The target was a Streptomyces protein of the WXG100 family, whose members are exported by type VII secretion. Its site was a stretch of helical surface, rich in tryptophans and charged residues, with an adjoining loop.

Target sequence, possibly a single domain of the protein: MAIELTDELIKLEEAAIAEHTKVLAIQAGHGRPADGDGWTDAQHTAWQQQWDAWRTAAEAVQAAITAHAEATEQSRYEVERELKRKVRHPEPEGE

Starting binder, a helical miniprotein of 70 residues: DDKKKKLKEYIKDMLEDFFESIMWFTDSGSSSGSTSEGYRDTIRKMFKSVLELIKNAISNEDFEEFLKLL

Folding the sequences together gives this model.
């Protein structure tokens, strides 16, 4: 039986990925905390704020997965796996 | 049997990026950008955040079993 997903659930996962991408961009711009002269307090705060934003978006996804699985009588595990597969690894069918 | 394997895989897949982020931060061996207290506080907050994500994503029974695997 195919796993059912909604556009809203997909958009939430996409939003969480966008926040993660912003974390990665900050890390690329700052370098590692140990490299060079290290991080300033401002750099650490900016990174921590974005990391917290990513965590908050991830919590929204997890709550939505739970609600969707319950509403559609699908396995929560299968819903999350399919959501991540579809959004994080969008492939042409048959690959 | 199969449930324990699926629980481990589920948590790993769910939080792969968060574990990687924590490893990235701790593996840098960083103490130069902040005090050792600030560094420890950051790591503690990251782990606490990850534990809350797990707790909210699985049943209390599964969470207790996860804690035993740590």
């Amino acid at each position: 039986m195919a796993i059912e997903l909604t556009d809203e659930l997909i958009k939430l996962e996409e939003a969480a990925i966008a926040e993660h991408t912003k974390v990665l961009a900050i890390q690329a711009g700052h370098g590692r905390p140990a490299d060079g002269d290290g991080w300033t307090d401002a750099q650490h705060t900016a990174w921590q704020q974005q990391w917290d934003a990513w965590r908050t978006a991830a919590e929204a996804v997890q709550a939505a997965i739970t609600a969707h699985a319950e509403a559609t009588e699908q396995s929560r595990y299968e819903v999350e796996r399919e959501l991540k597969r579809k959004v994080r690894h969008p492939e042409p069918e048959g690959e | 049997d199969d449930k324990k394997k699926k629980l481990k895989e589920y948590i790993k897949d769910m939080l792969e990026d968060f574990f990687e982020s924590i490893m990235w931060f701790t593996d840098s061996g960083s103490s130069s950008g902040s005090t050792s207290e600030g560094y420890r506080d950051t790591i503690r907050k990251m782990f606490k955040s990850v534990l809350e994500l797990i707790k909210n994503a699985i049943s209390n029974e599964d969470f207790e079993e996860f804690l035993k695997l740590l």

The binder's first helix presented Y10, M14, D17, F18, S21, W24 and F25 to the site, and its second presented T42, M46, S49, L53 and A57. Both ran alongside the target's tryptophan patch of W47, W51 and W54. All structures and binding effects described here were computed, not measured. Each variant was made from the best design so far, called the parent.

As a result of Y10Q, D17N and L53Y, predicted affinity fell sharply. In the parent, binder Y10 hydrogen-bonded to target R76 and E80, D17 formed a salt bridge with target R88, and L53 rested on target A58 and E59. The variant could not be placed reliably. The lost charge pair or the added bulk may have contributed, but neither was tested alone.

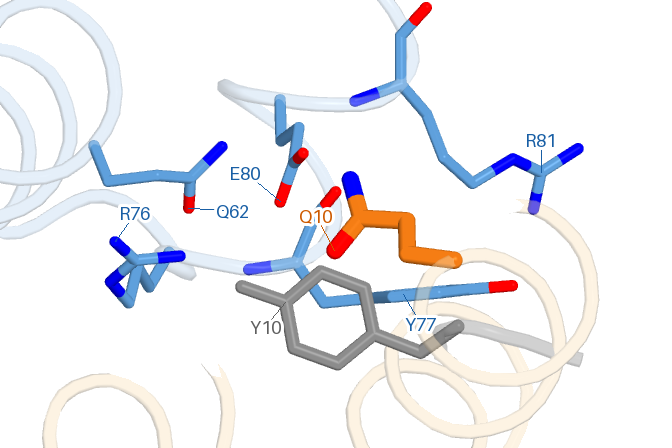
Y10Q laid onto the parent's pose near target R76, Y77 and E80, with the old side chain gray, the new one orange and target residues blue. Only one of the repeated predictions is pictured each time, with dashes for its possible hydrogen bonds; some don't hold up in repeat predictions, and the text doesn't count them.

Introducing Y10E and F18E lowered predicted binding. Binder F18 had sat among target W51, W54, R55 and A58, and no dependable arrangement emerged for the variant. Burying a carboxylate against tryptophans is costly, which made F18E the likelier cause.

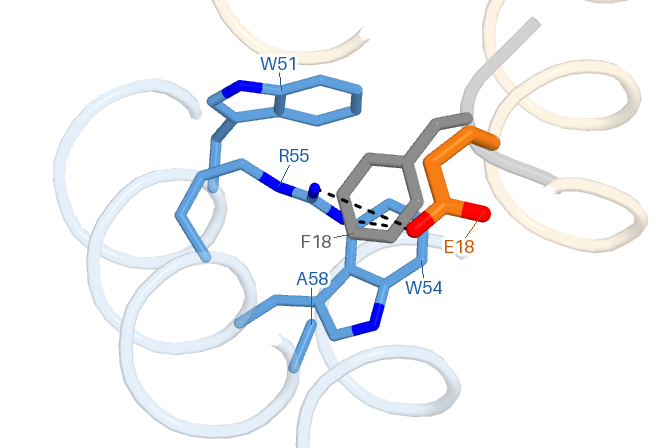
F18E among target W51, W54, R55 and A58.

Following E9W and T42D, the binder was expected to bind much more weakly. Binder E9 had no steady partner, whereas T42 hydrogen-bonded to target H44 and lay against W47. Aspartate may have been a poor neighbor for that ring, though the variant's geometry was too uncertain to tell.

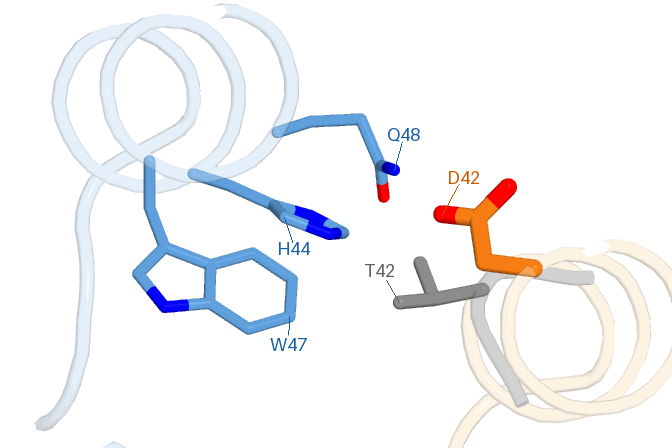
T42D laid onto the parent's pose beside target H44, W47 and Q48.

With G38R and E65L, computed affinity increased, and this variant became the parent. Binder G38 had only grazed target H44, but arginine reached the backbone of target D37 and W39 and hydrogen-bonded there. Binder W24, T35 and Y39 also gained contacts with the target loop. Position 65 had no steady target contact before or after, so the arginine was the more plausible source of the gain.

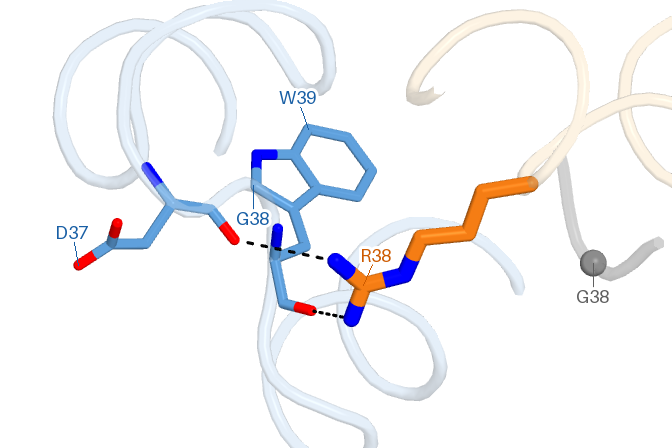
G38R near target D37, G38 and W39, with the old binder laid onto the new pose.

Introducing D13I and E52S weakened modelled binding. Binder I13 settled against target K84, which aspartate had scarcely reached, but S52 gave up the salt bridge that glutamate had made with target R55. The new nonpolar contact may not have repaid the loss of negative charge near these basic residues.

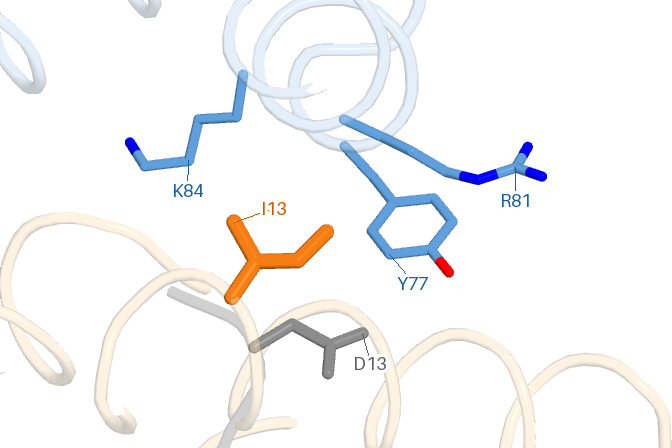
D13I beside target Y77, R81 and K84.

After T35Y, Y39I and M46V, the binder was predicted to hold the target far more weakly. Binder T35 and Y39 had touched target A34 and P33, respectively, while M46 lay across target W47 and W51. No trustworthy complex emerged. One possible reason was that short, branched valine could not cover those rings as flexible methionine had.

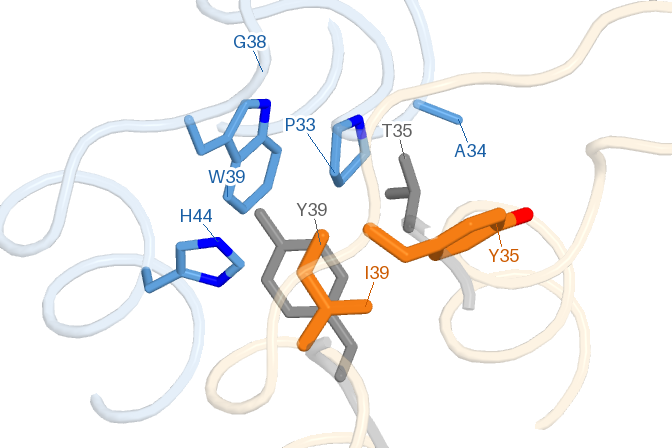
Y39I and T35Y near target P33, A34, W39 and H44.

As a result of D13E and T35A, predicted affinity decreased. Binder E13 gained a backbone hydrogen bond to target K84, while A35 lost threonine's contact with target A34. This small exchange did not clearly explain the decline.

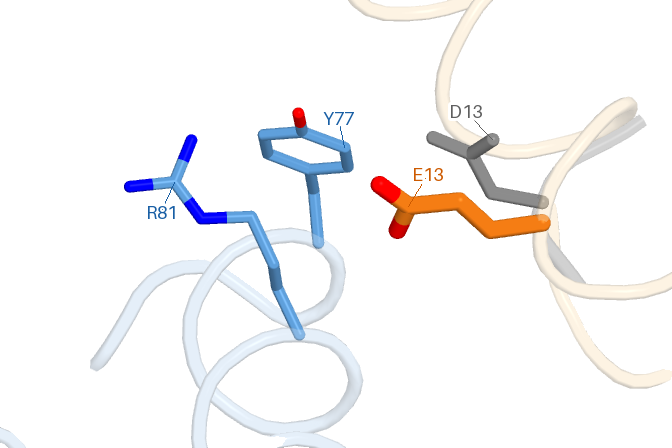
D13E beside target Y77 and R81.

Introducing S21T and F25I greatly lowered computed binding. Binder S21 had hydrogen-bonded to target W51 and touched W54, and F25 had nestled among target P33, W39 and W47. The variant's placement was unresolved. Both swaps put β-branched side chains into a helix and one removed an aromatic ring, so either could have spoiled the fit.

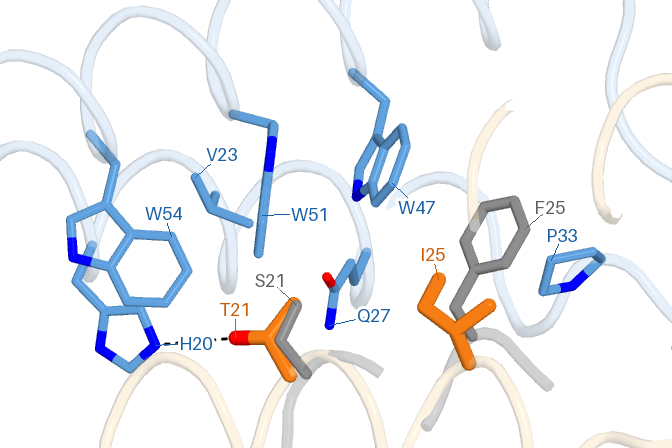
S21T and F25I near target Q27, P33, W47, W51 and W54.

Following L15F, the binder was predicted to bind more strongly, and the swap was kept. Leucine had made no lasting target contact, but phenylalanine reached target Q62, which binder M14 ceased to touch. The larger, flat side chain probably covered the glutamine better, although contacts also shifted around the target loop and H44.

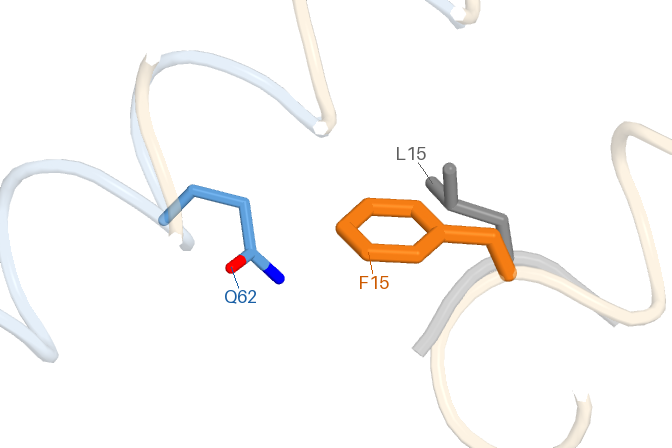
L15F beside target Q62.

With F18E and M46Y, modelled affinity dropped steeply. Binder F18 and M46 had together covered target W47, W51 and W54, and the variant found no convincing position. A charge at one site and a rigid, bulkier ring at the other presumably disrupted that hydrophobic packing.

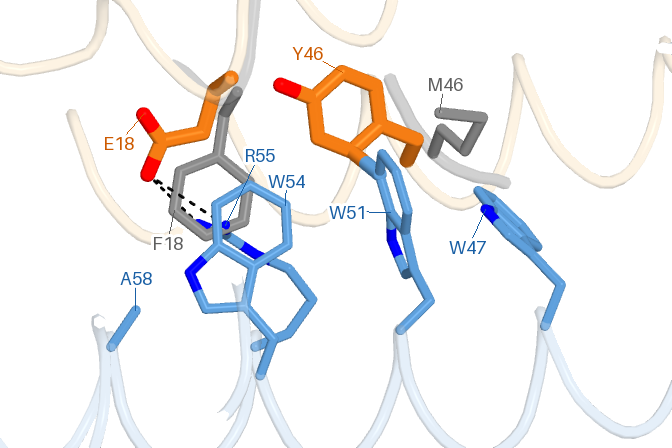
F18E and M46Y near target W47, W51, W54, R55 and A58.

Introducing F15N, W24S and Y39G severely reduced predicted binding. Binder F15 had touched target Q62, W24 had spread over target Q27, R32, P33 and W39, and binder Y39 had also met target P33. Removing so much aromatic surface at once may explain why the complex could not be modelled with confidence.

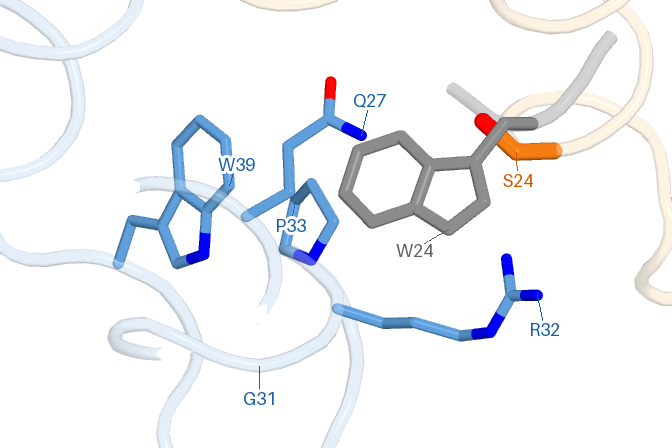
W24S laid onto the parent's pose among target Q27, G31, R32, P33 and W39.

After Y39D and S49D, the binder was expected to bind more tightly, and both swaps were carried forward. Binder S49 had hydrogen-bonded to target R55, whereas D49 formed a salt bridge with it and a hydrogen bond to target W51. Binder K45 also paired with target D52. These attractions apparently outweighed the nearness of like charges (binder D49 to target D52, binder K45 to target R55) and the contacts lost by binder S21. Binder D39 only brushed target P33 and H44, so the tyrosine seemed dispensable here.

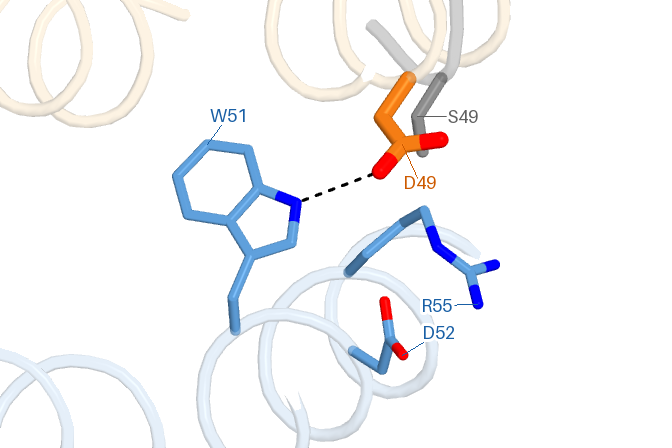
S49D beside target W51, D52 and R55.

As a result of N56I, predicted affinity held about level, and the parent was retained. Binder N56 had hardly reached target R76, while isoleucine lay against target E59 and Q62. Extra nonpolar contact with these polar side chains seemed to be worth little.

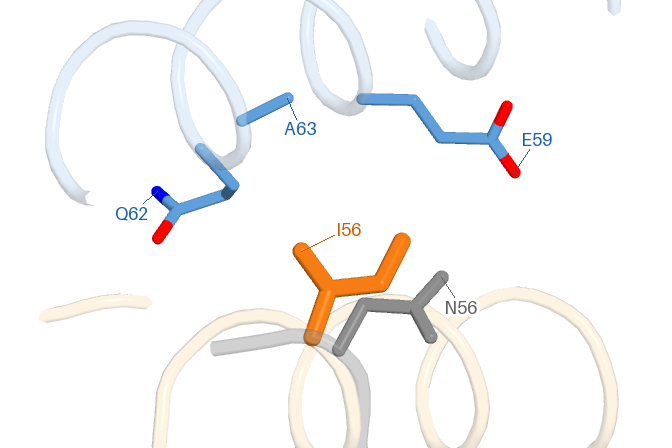
N56I near target E59, Q62 and A63.

Introducing R38D, M46G and L53N cut computed binding drastically. In the parent, binder R38 formed a salt bridge with target D41, M46 covered target W47 and W51, and L53 met target A58 and E59. The variant had no reliable bound structure. Charge reversal, a cavity beside the tryptophans and the loss of leucine's packing were all plausible causes.

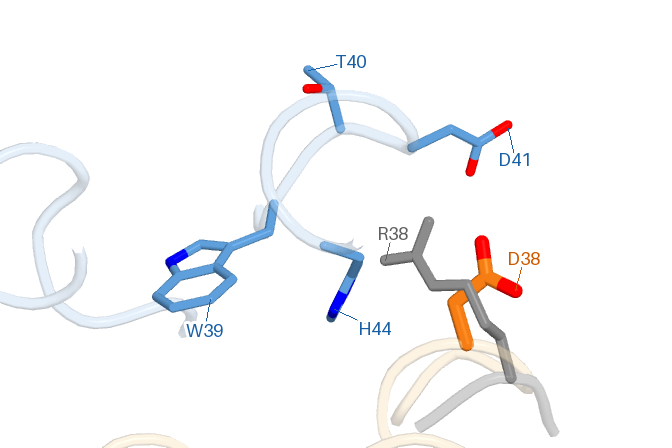
R38D beside target W39, T40, D41 and H44.

Following G33S, the binder was predicted to bind about as strongly as before, and the swap was not adopted. This binder loop glycine had merely skimmed target A34, and serine found no steady partner, so there was probably little to gain or lose.

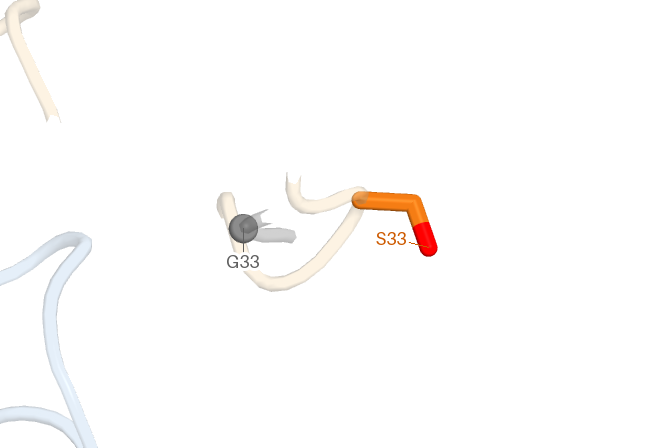
G33S, with the old binder laid onto the new pose and no target residue close enough to draw.

With F18H alone, modelled affinity decreased. Histidine hydrogen-bonded to target H20 and still touched W54, but it gave up phenylalanine's contacts with target W51, R55 and A58. Neighboring binder D17 also lost its packing. A polar bond seemed a poor substitute for filling this pocket.

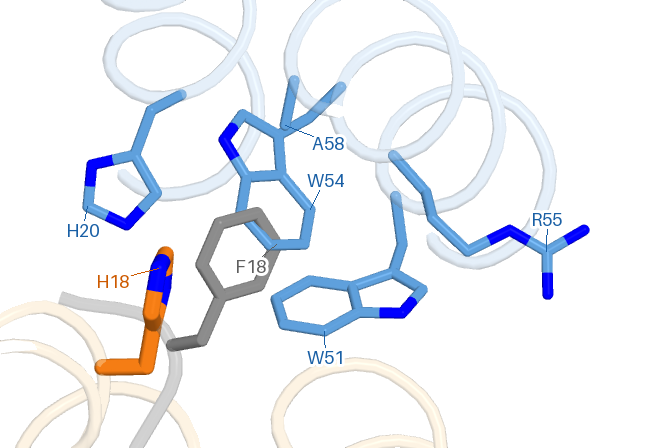
F18H among target H20, W51, W54, R55 and A58.

Introducing E9R, Y10E and D13E raised predicted binding, giving a new parent. Binder E10 stayed against target Y77 but lost tyrosine's hydrogen bonds to target R76 and E80. Binder E13 gained a hydrogen bond to target Y77 and a backbone hydrogen bond to target K84, while R9 had no steady target contact. Glutamate's longer reach at position 13 may have helped, but no swap was isolated, and both Y10E and D13E had appeared in poorer variants with other partners.

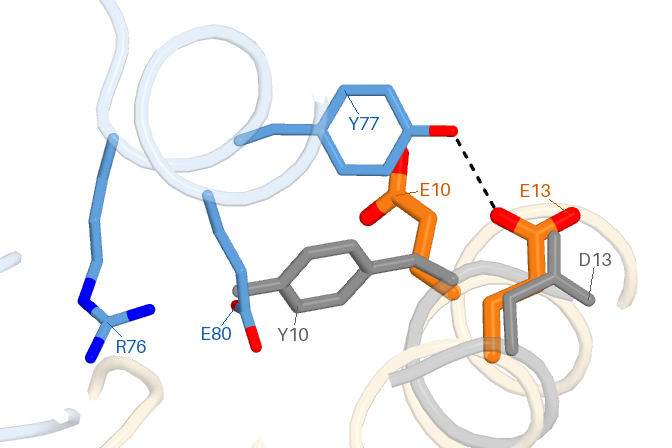
Y10E and D13E near target R76, Y77 and E80.

Following F18H, V50I and E64K, the binder was expected to bind far more weakly. Binder H18 again bonded to target H20 and lost R55 and A58, though it still touched W51 and W54. Binder I50 gained contact with target W51, and K64 stayed out of the interface. Binder E13 and M14 lost hydrogen bonds, suggesting that the disturbance spread along the first helix.

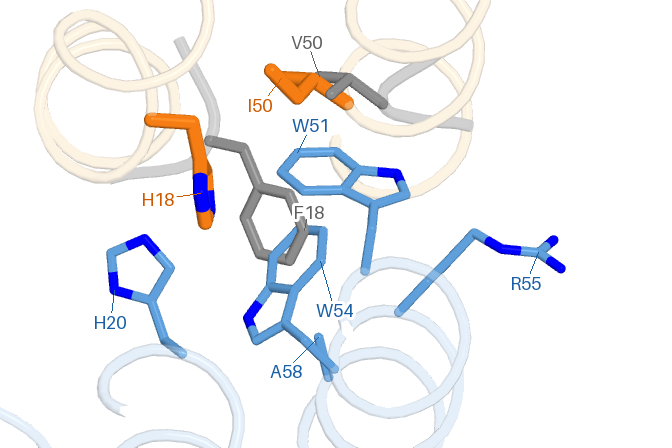
F18H and V50I near target H20, W51, W54, R55 and A58.

As a result of F18H alone on this newer parent, predicted affinity fell sharply. Histidine touched target H20 and W54 without a hydrogen bond and lost W51, R55 and A58, while binder F15 parted from target Q62. This swap was enough for a large predicted loss, so it probably accounted for much of the preceding one.

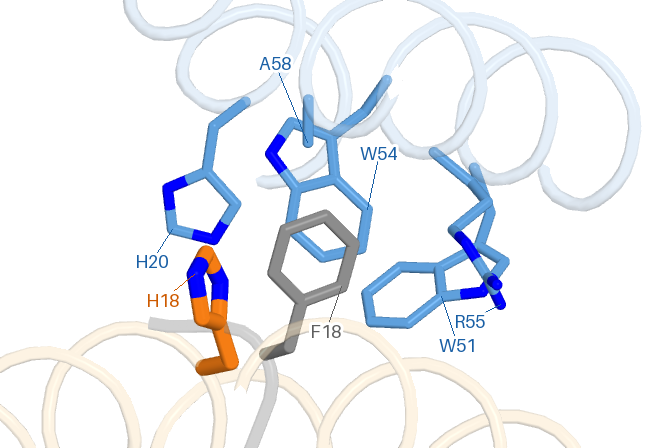
F18H beside target H20, W51, W54, R55 and A58.

The best design overall carried E9R, Y10E, D13E, L15F, G38R, Y39D, S49D and E65L. It was predicted to bind far better than the starting binder, and its interface was modelled with confidence.

Final sequence: DDKKKKLKREIKEMFEDFFESIMWFTDSGSSSGSTSERDRDTIRKMFKDVLELIKNAISNEDFELFLKLL

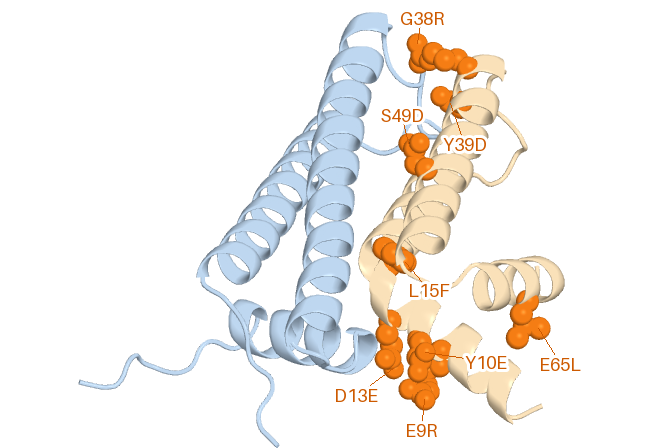
The whole final complex, with the target pale blue, the binder pale orange and side chains that differ from the start as orange spheres.

The predictions favored a binder that covered the target's tryptophans and loop with well-fitted hydrophobic side chains. The evidence was clearest for phenylalanine at binder position 18, against target W51, W54, R55 and A58, and a single swap also supported phenylalanine at 15, against target Q62. Binder W24, F25 and M46 appeared to complete this core, with small polar S21 and T42 beside it, although these were changed only in combination.

Around the core, the favored designs matched polar partners: binder R38 with target D41 and the loop backbone, binder D49 with target R55, binder E13 with target Y77, and the original binder D17 with target R88. These preferences also rested on combined swaps. The swaps tried at binder positions 33 and 56 made little difference. The changes to avoid were a polar or charged residue at binder position 18 and, less certainly, an acid at 38 or 42, loss of the rings at 24 and 25, or replacement of the methionine at 46.